User: My starting design is a 67-residue minibinder against a translation initiation inhibitor from Gammaproteobacteria.

Target: MLRHYNEPTLGIPSFPGSHLVMDDHYIYLSGLTAADLPDGAALLGDIRAETHQIMEYLSRLLAHAECTLDDSVRVDVHLTDLALQADFDAVYARWFSAPFYPTRTCTVSPQLAGGASVEVTLMARRPQQR

Starting binder: PAIYDSDHPSEESRRNRPKRKRARDEINAAFARHFKKAKGLGPKEARKELKKLVKEMEEIEARSAAE

Modelled complex:
């Protein structure tokens, strides 16, 4: 059974999608940019601040499903410039328990919504009852 | 090792989880302070305030990594 959730602090999605969809096994999060976040427009162009706020809100979304970022299995990253990757990774890595990182693809997208420098899409696995 | 089991994290990994949470809480508090201050400023001054936020964020992360 599919459940859909939109986080009130993010407002209504500006696209035909949900912030979070969940089935019995997995959680699927829409891609986030800083432009999607409360007060996030002021951060655009500061890759480390954009990344921190994106990861914070991904963590909050997962918490709705009683999960954490350590339950992540797949991450897709879109940067507007590969030169940003080292700074993005420096912030991104702190949100996980090394070496247990999710699988990841990082690509260049010439343009992102709202003029953001990065977008992160994430999938997590629901914890099994023990 | 080529295969990891995240259900049984190392002692180092367990020790680091509280440090990461404390650093995130400090950074989130910094975001709240600087956003509140920036709301009362014009565009140029608000931009300078948010650059201070980014610098503070980097300092908090560096302290956390050194622990």

How does it sit?

Expert: Two binder helices lie against a helical face of the target. From the first, F31 rests against target L43, A49, H52 and Q53, and N28 hydrogen-bonds to target H52 and E56. The second contributes L50, V54 and M57, while the binder's opening loop reaches target P99 and F100. All structures and binding effects described here are computed predictions, not laboratory measurements.

User: How does P9E/R20N fare against the starting design?

Expert: It is predicted to fare better and becomes the parent sequence. In the loop, P9 only grazes target F100, and E9 has no stable contact. In the first helix, R20 hydrogen-bonds to target S97 and the R94 backbone, whereas N20 simply leans on R94. Binder S10 gains a hydrogen bond to the target's A98 backbone. The shorter asparagine may let this region settle differently, though neither substitution is tested alone.

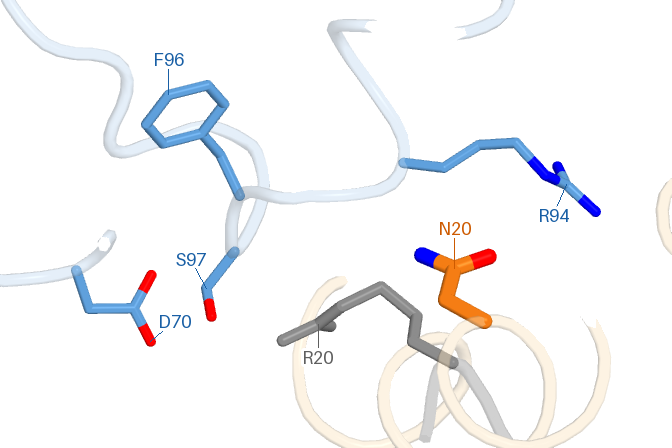
R20N near target D70, R94, F96 and S97, with the old side chain gray, the new one orange and target residues blue. Only one of the repeated predictions is pictured each time, with dashes for its possible hydrogen bonds; some don't hold up in repeat predictions, and the text doesn't count them.

User: Is A2L/L50A affinity-enhancing, affinity-reducing or affinity-neutral?

Expert: Strongly affinity-reducing in the prediction, so the parent sequence stays. Loop residue A2 has no lasting contact, while L50 touches target A42. The variant has no reliable pose; alanine may be too small to supply leucine's hydrophobic packing.

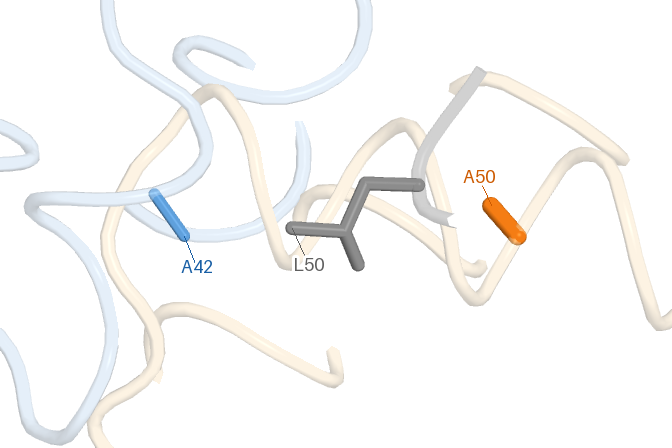
L50A beside target A42, overlaid on the parent's pose.

User: Would R24H/E61R be worth keeping for binding?

Expert: No, predicted binding declines sharply. In the parent, first-helix R24 hydrogen-bonds to the target's R94 backbone and lies against its W95, while second-helix E61 forms a salt bridge with target R48. The variant cannot be placed confidently. Histidine may lack the reach, and R61 would plausibly repel target R48.

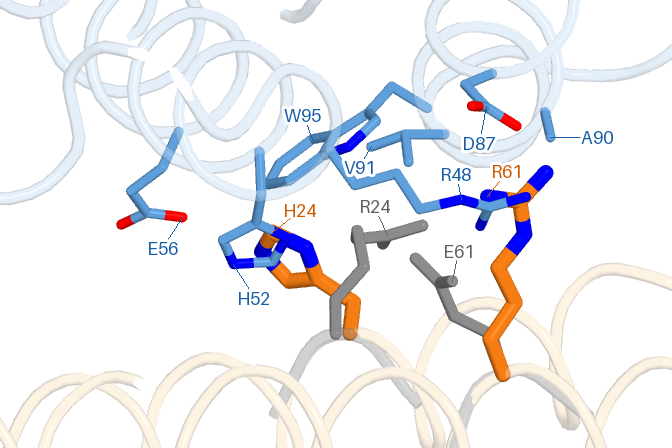
R24H/E61R overlaid on the parent's pose, near target R48, H52, E56 and W95.

User: Classify binding with N28L/L50W as increased, decreased or unchanged.

Expert: Greatly decreased, by prediction, with no dependable pose. Leucine cannot make N28's hydrogen bonds to target H52 and E56, and tryptophan may be too bulky for L50's place beside target A42. Either could be responsible.

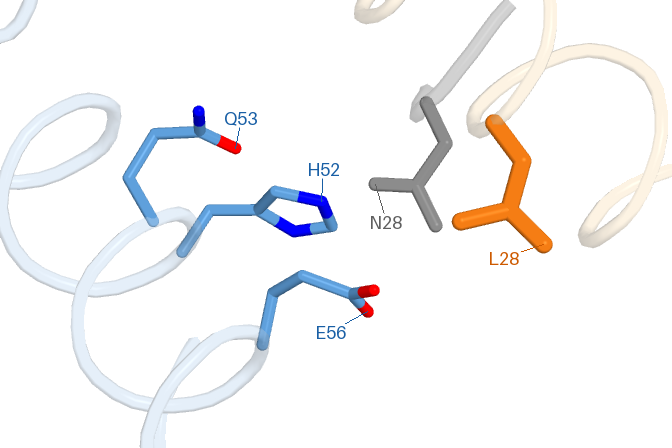
N28L overlaid on the parent's pose, with target H52, Q53 and E56.

User: How does S13T/R47K compare with the parent sequence?

Expert: It fares better in the prediction, and both substitutions carry forward. In the first helix, S13 touches target S97; T13 also reaches target A98 and F100, and hydrogen-bonds to the A98 backbone as binder S10 lets go. Threonine keeps a hydroxyl and adds a methyl group, which may suit this target loop. Second-helix position 47 has no steady contact either way, but its contribution is not separated.

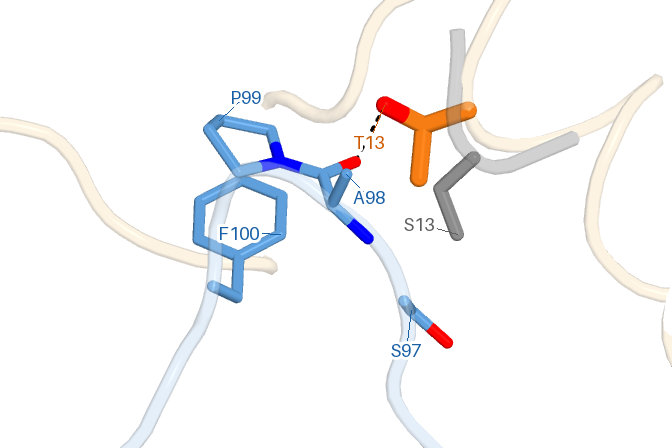
S13T beside target S97, A98, P99 and F100.

User: How would you categorise H8D/H34F for affinity?

Expert: Strongly affinity-enhancing, as modelled, and it becomes the parent sequence. Loop position 8 makes no stable contact before or after. Neither does first-helix H34, but F34 settles against target A42 and L43, while binder L50 moves from target A42 to L43 and D46. The likely explanation is that a nonpolar ring covers this hydrophobic patch better, although D8 could contribute.

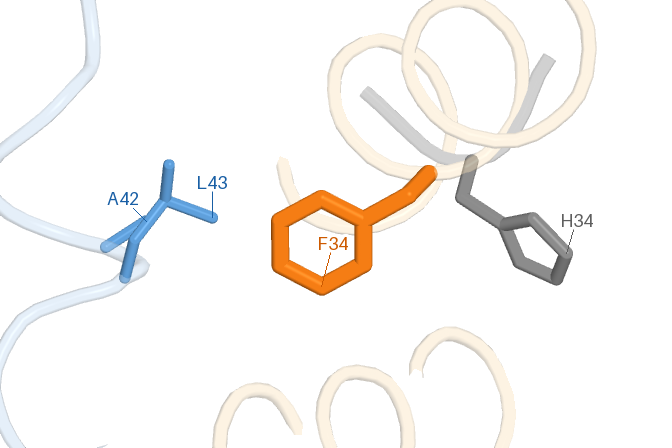
H34F beside target A42 and L43.

User: If T13W/M57T were adopted, would it be worth keeping?

Expert: No, binding is expected to fall steeply. W13 still touches target S97 and F100 but loses T13's hydrogen bond to the target backbone. T57 gives up M57's packing against target R48 and H52, probably because threonine is too short.

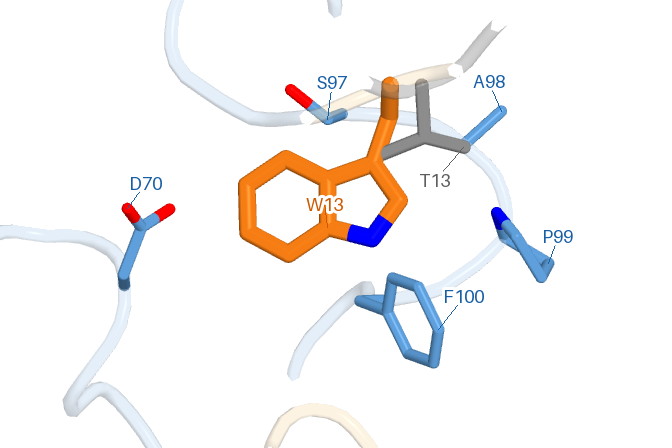
T13W among target D70, S97, A98, P99 and F100.

User: Does N20D/M57I increase binding, decrease it or leave it unchanged?

Expert: Predicted binding decreases greatly. N20 hydrogen-bonds to target R94 in the current parent, but D20 holds no contact despite its complementary charge. I57 keeps target H52 and loses R48. The pose shifts, and binder T13, R24 and N28 lose hydrogen bonds, suggesting a disturbance well beyond the substituted sites.

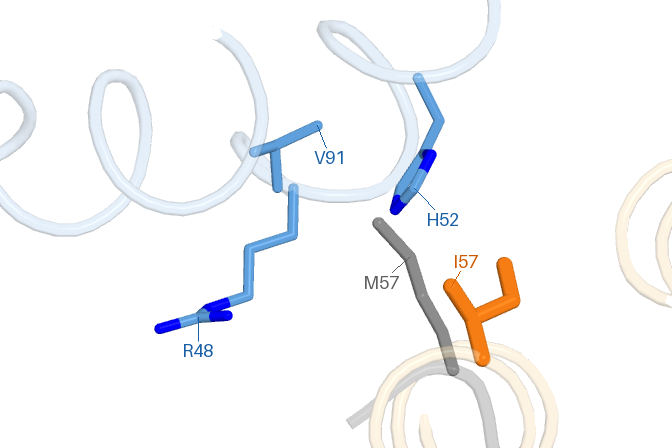
M57I beside target R48, H52 and V91.

User: How does S6P/F35L fare?

Expert: Far worse, according to the prediction. P6 loses S6's contact with target F100, and its loop neighbours Y4 and E9 lose contacts too, perhaps because proline restricts the backbone. In the first helix, F35 touches target D39 and L43, whereas L35 retains only D39.

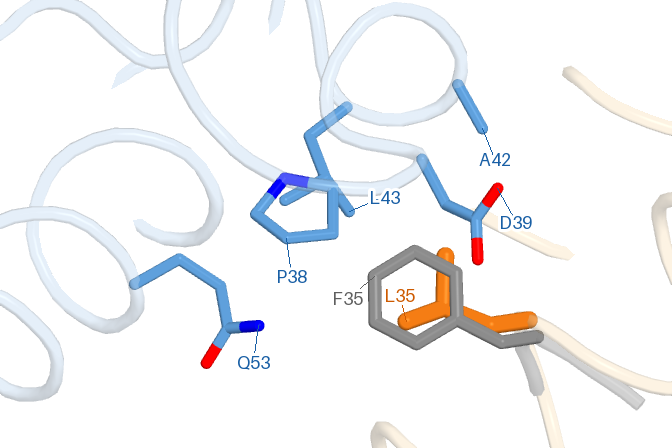
F35L with target P38, D39, A42, L43 and Q53.

User: Which affinity category fits F35L/E58M?

Expert: Roughly affinity-neutral as computed, so the parent sequence stays. L35 now only brushes the target. In the second helix, M58 preserves E58's packing against target R48 without the salt bridge, while binder K39 gains a salt bridge to target D39, possibly compensating. This points toward proline as the problem in S6P/F35L, without proving it.

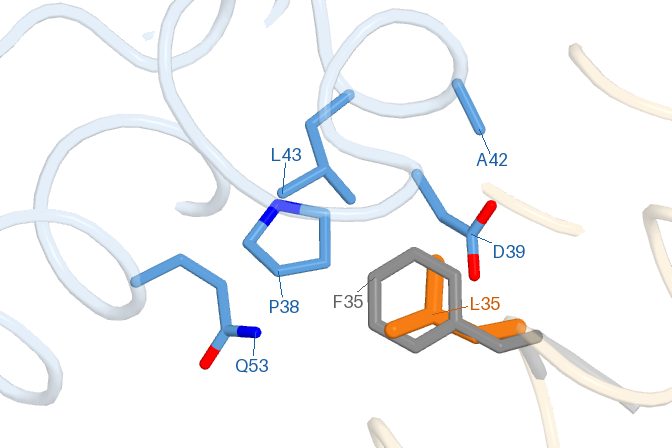
F35L near target P38, D39, A42, L43 and Q53.

User: Is N28H/F31E worth adopting?

Expert: No, modelled binding drops sharply and no trustworthy pose emerges. Glutamate puts a charge where F31's ring meets target L43, A49, H52 and Q53, and burying it is probably costly. Histidine may also fail to match N28's hydrogen-bond geometry.

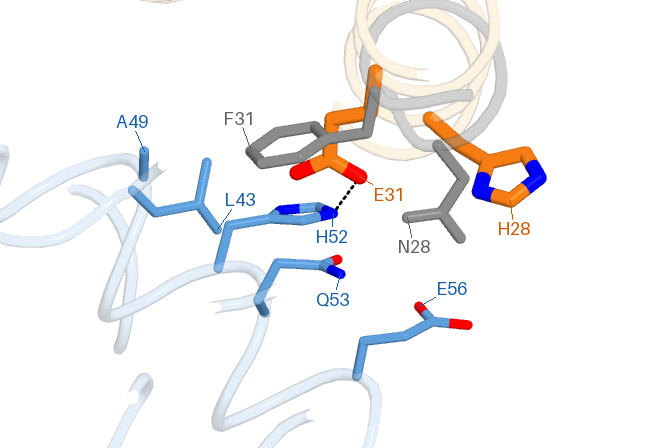
N28H/F31E with target L43, A49, H52, Q53 and E56.

User: Classify the effect of F31L/M57S on binding.

Expert: Decreased, the prediction says. L31 keeps target H52 and Q53 but loses L43 and A49, and S57 reaches neither of methionine's partners, target R48 and H52. Both smaller side chains seem to leave the interface underfilled.

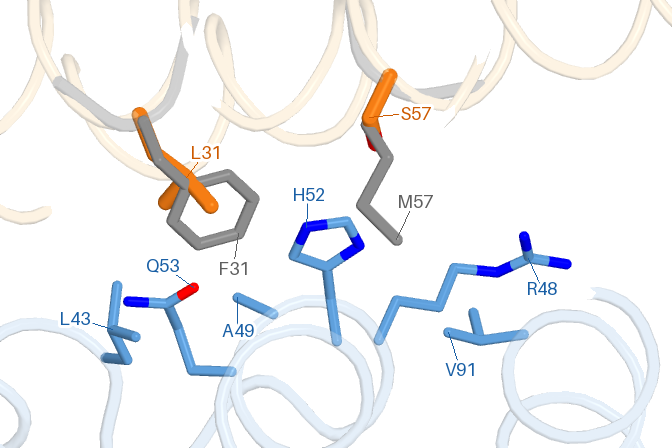
F31L/M57S with target L43, R48, A49, H52, Q53 and V91.

User: How does E58L/S64A do against the parent sequence?

Expert: It is predicted to do far worse. L58 touches target R48 without a salt bridge, and A64, also in the second helix, loses serine's hydrogen bond to target R94. Binder T13 also loses its hold on the target loop. Since F35L/E58M tolerates losing the same salt bridge, S64A or leucine's branched shape is the likelier cause.

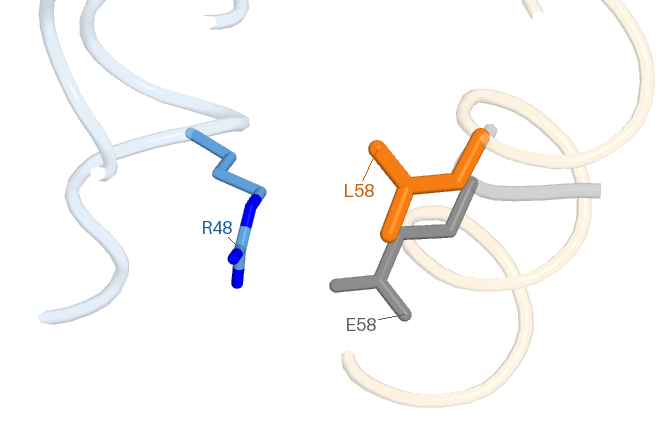
E58L beside target R48.

User: Would you call Y4W/L50W enhancing, reducing or neutral?

Expert: Strongly reducing for predicted affinity, with the pose left uncertain. In the parent, loop residue Y4 lies against target P99 and F100, and L50 against target L43 and D46. As with N28L/L50W, crowding at binder position 50 is plausible, though W4 may also fit poorly.

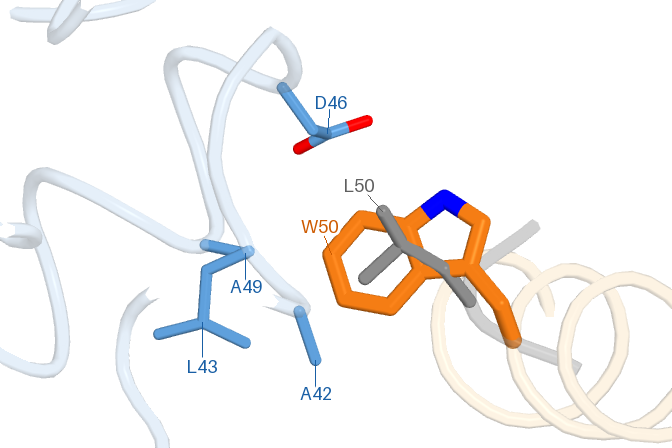
L50W with target A42, L43, D46 and A49.

User: Would binding justify keeping D5E/S6W?

Expert: No, it is expected to decline. Loop position 5 only skims target F100 with either acid. W6 keeps S6's contact with target F100 and adds D70 and S97, so the contacts do not explain the decline. Touching more of the target need not help.

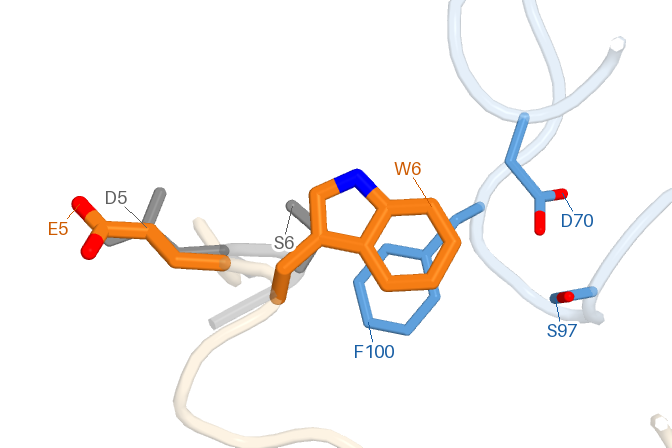
D5E/S6W near target D70, S97 and F100.

User: Is binding increased, decreased or unchanged with T13Q/L50W?

Expert: Greatly decreased in the model, with no convincing placement. Glutamine may be too long to reproduce T13's hydrogen bond to the target's A98 backbone. Tryptophan again replaces the leucine beside target L43 and D46, strengthening the suspicion of crowding, although L50W never appears alone.

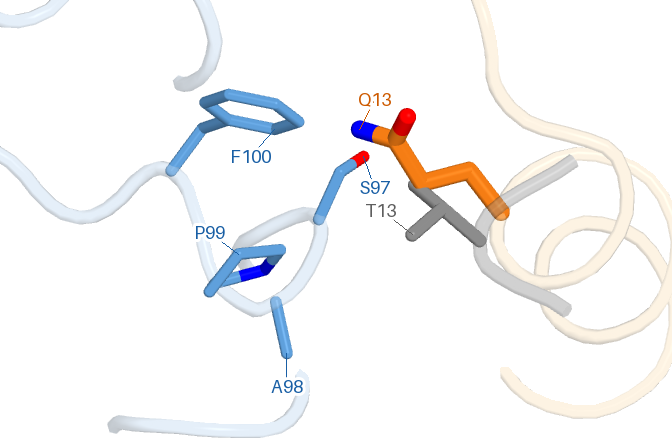
T13Q with target S97, A98, P99 and F100.

User: How does T13S/F34H fare?

Expert: Far worse, as predicted by the model. Both substitutions restore starting residues. S13 keeps the hydrogen bond to target A98 but loses packing against target S97 and F100. H34 lets go of target A42 and L43, and binder L50 returns to its earlier contact. With that hydrogen bond intact, lost nonpolar packing is the likely cause.

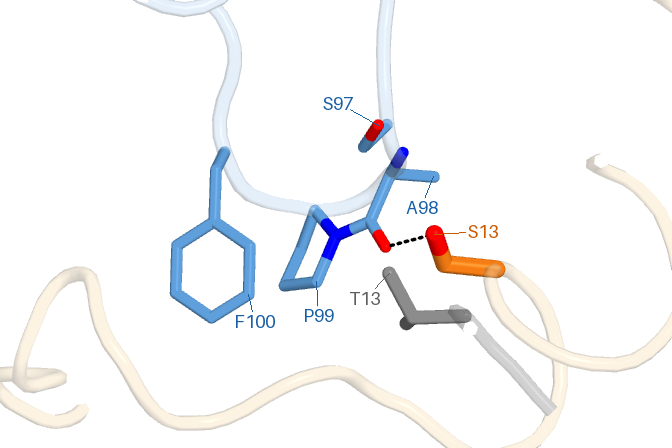
T13S beside target S97, A98, P99 and F100.

User: Which design is best overall?

Expert: The one carrying H8D/P9E/S13T/R20N/H34F/R47K. It is predicted to bind far better than the start, with a confidently modelled interface.

Final binder: PAIYDSDDESEETRRNRPKNKRARDEINAAFARFFKKAKGLGPKEAKKELKKLVKEMEEIEARSAAE

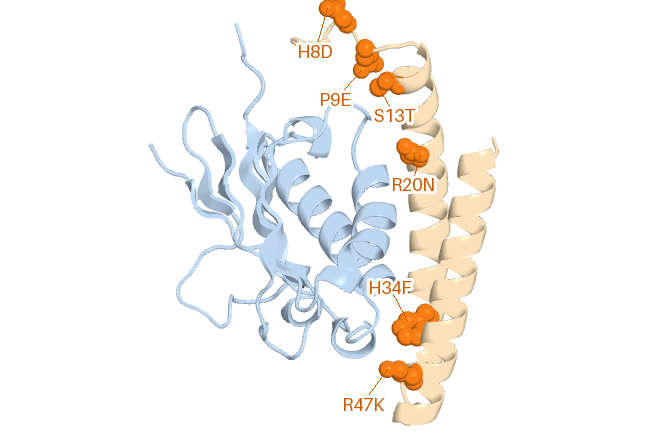
The whole final complex, with the target pale blue, the binder pale orange and side chains that differ from the start as orange spheres.

User: What does this target want from a binder?

Expert: The predictions favor hydrophobic cover over its helical face: phenylalanine at binder position 31 against target L43, A49 and H52, another at 34 over target A42 and L43, a medium-sized leucine at 50, and a long, flexible methionine at 57 reaching target R48 and H52.

Around that core they favor well-placed polar groups. Binder T13 combines packing with a hydrogen bond to target A98, and binder N28 pairs with target H52 and E56. Binder N20, R24 and S64 hydrogen-bond to target R94, while the acidic binder E61 meets target R48. Binder positions 35 and 58 tolerate F35L/E58M, though without gain.

The predictions disfavor alanine or tryptophan at binder position 50, shorter side chains at 57, a charged or smaller residue at 31, a positive charge facing target R48, and proline or tryptophan at binder position 6. Because the substitutions come in pairs, each single-position preference remains an inference.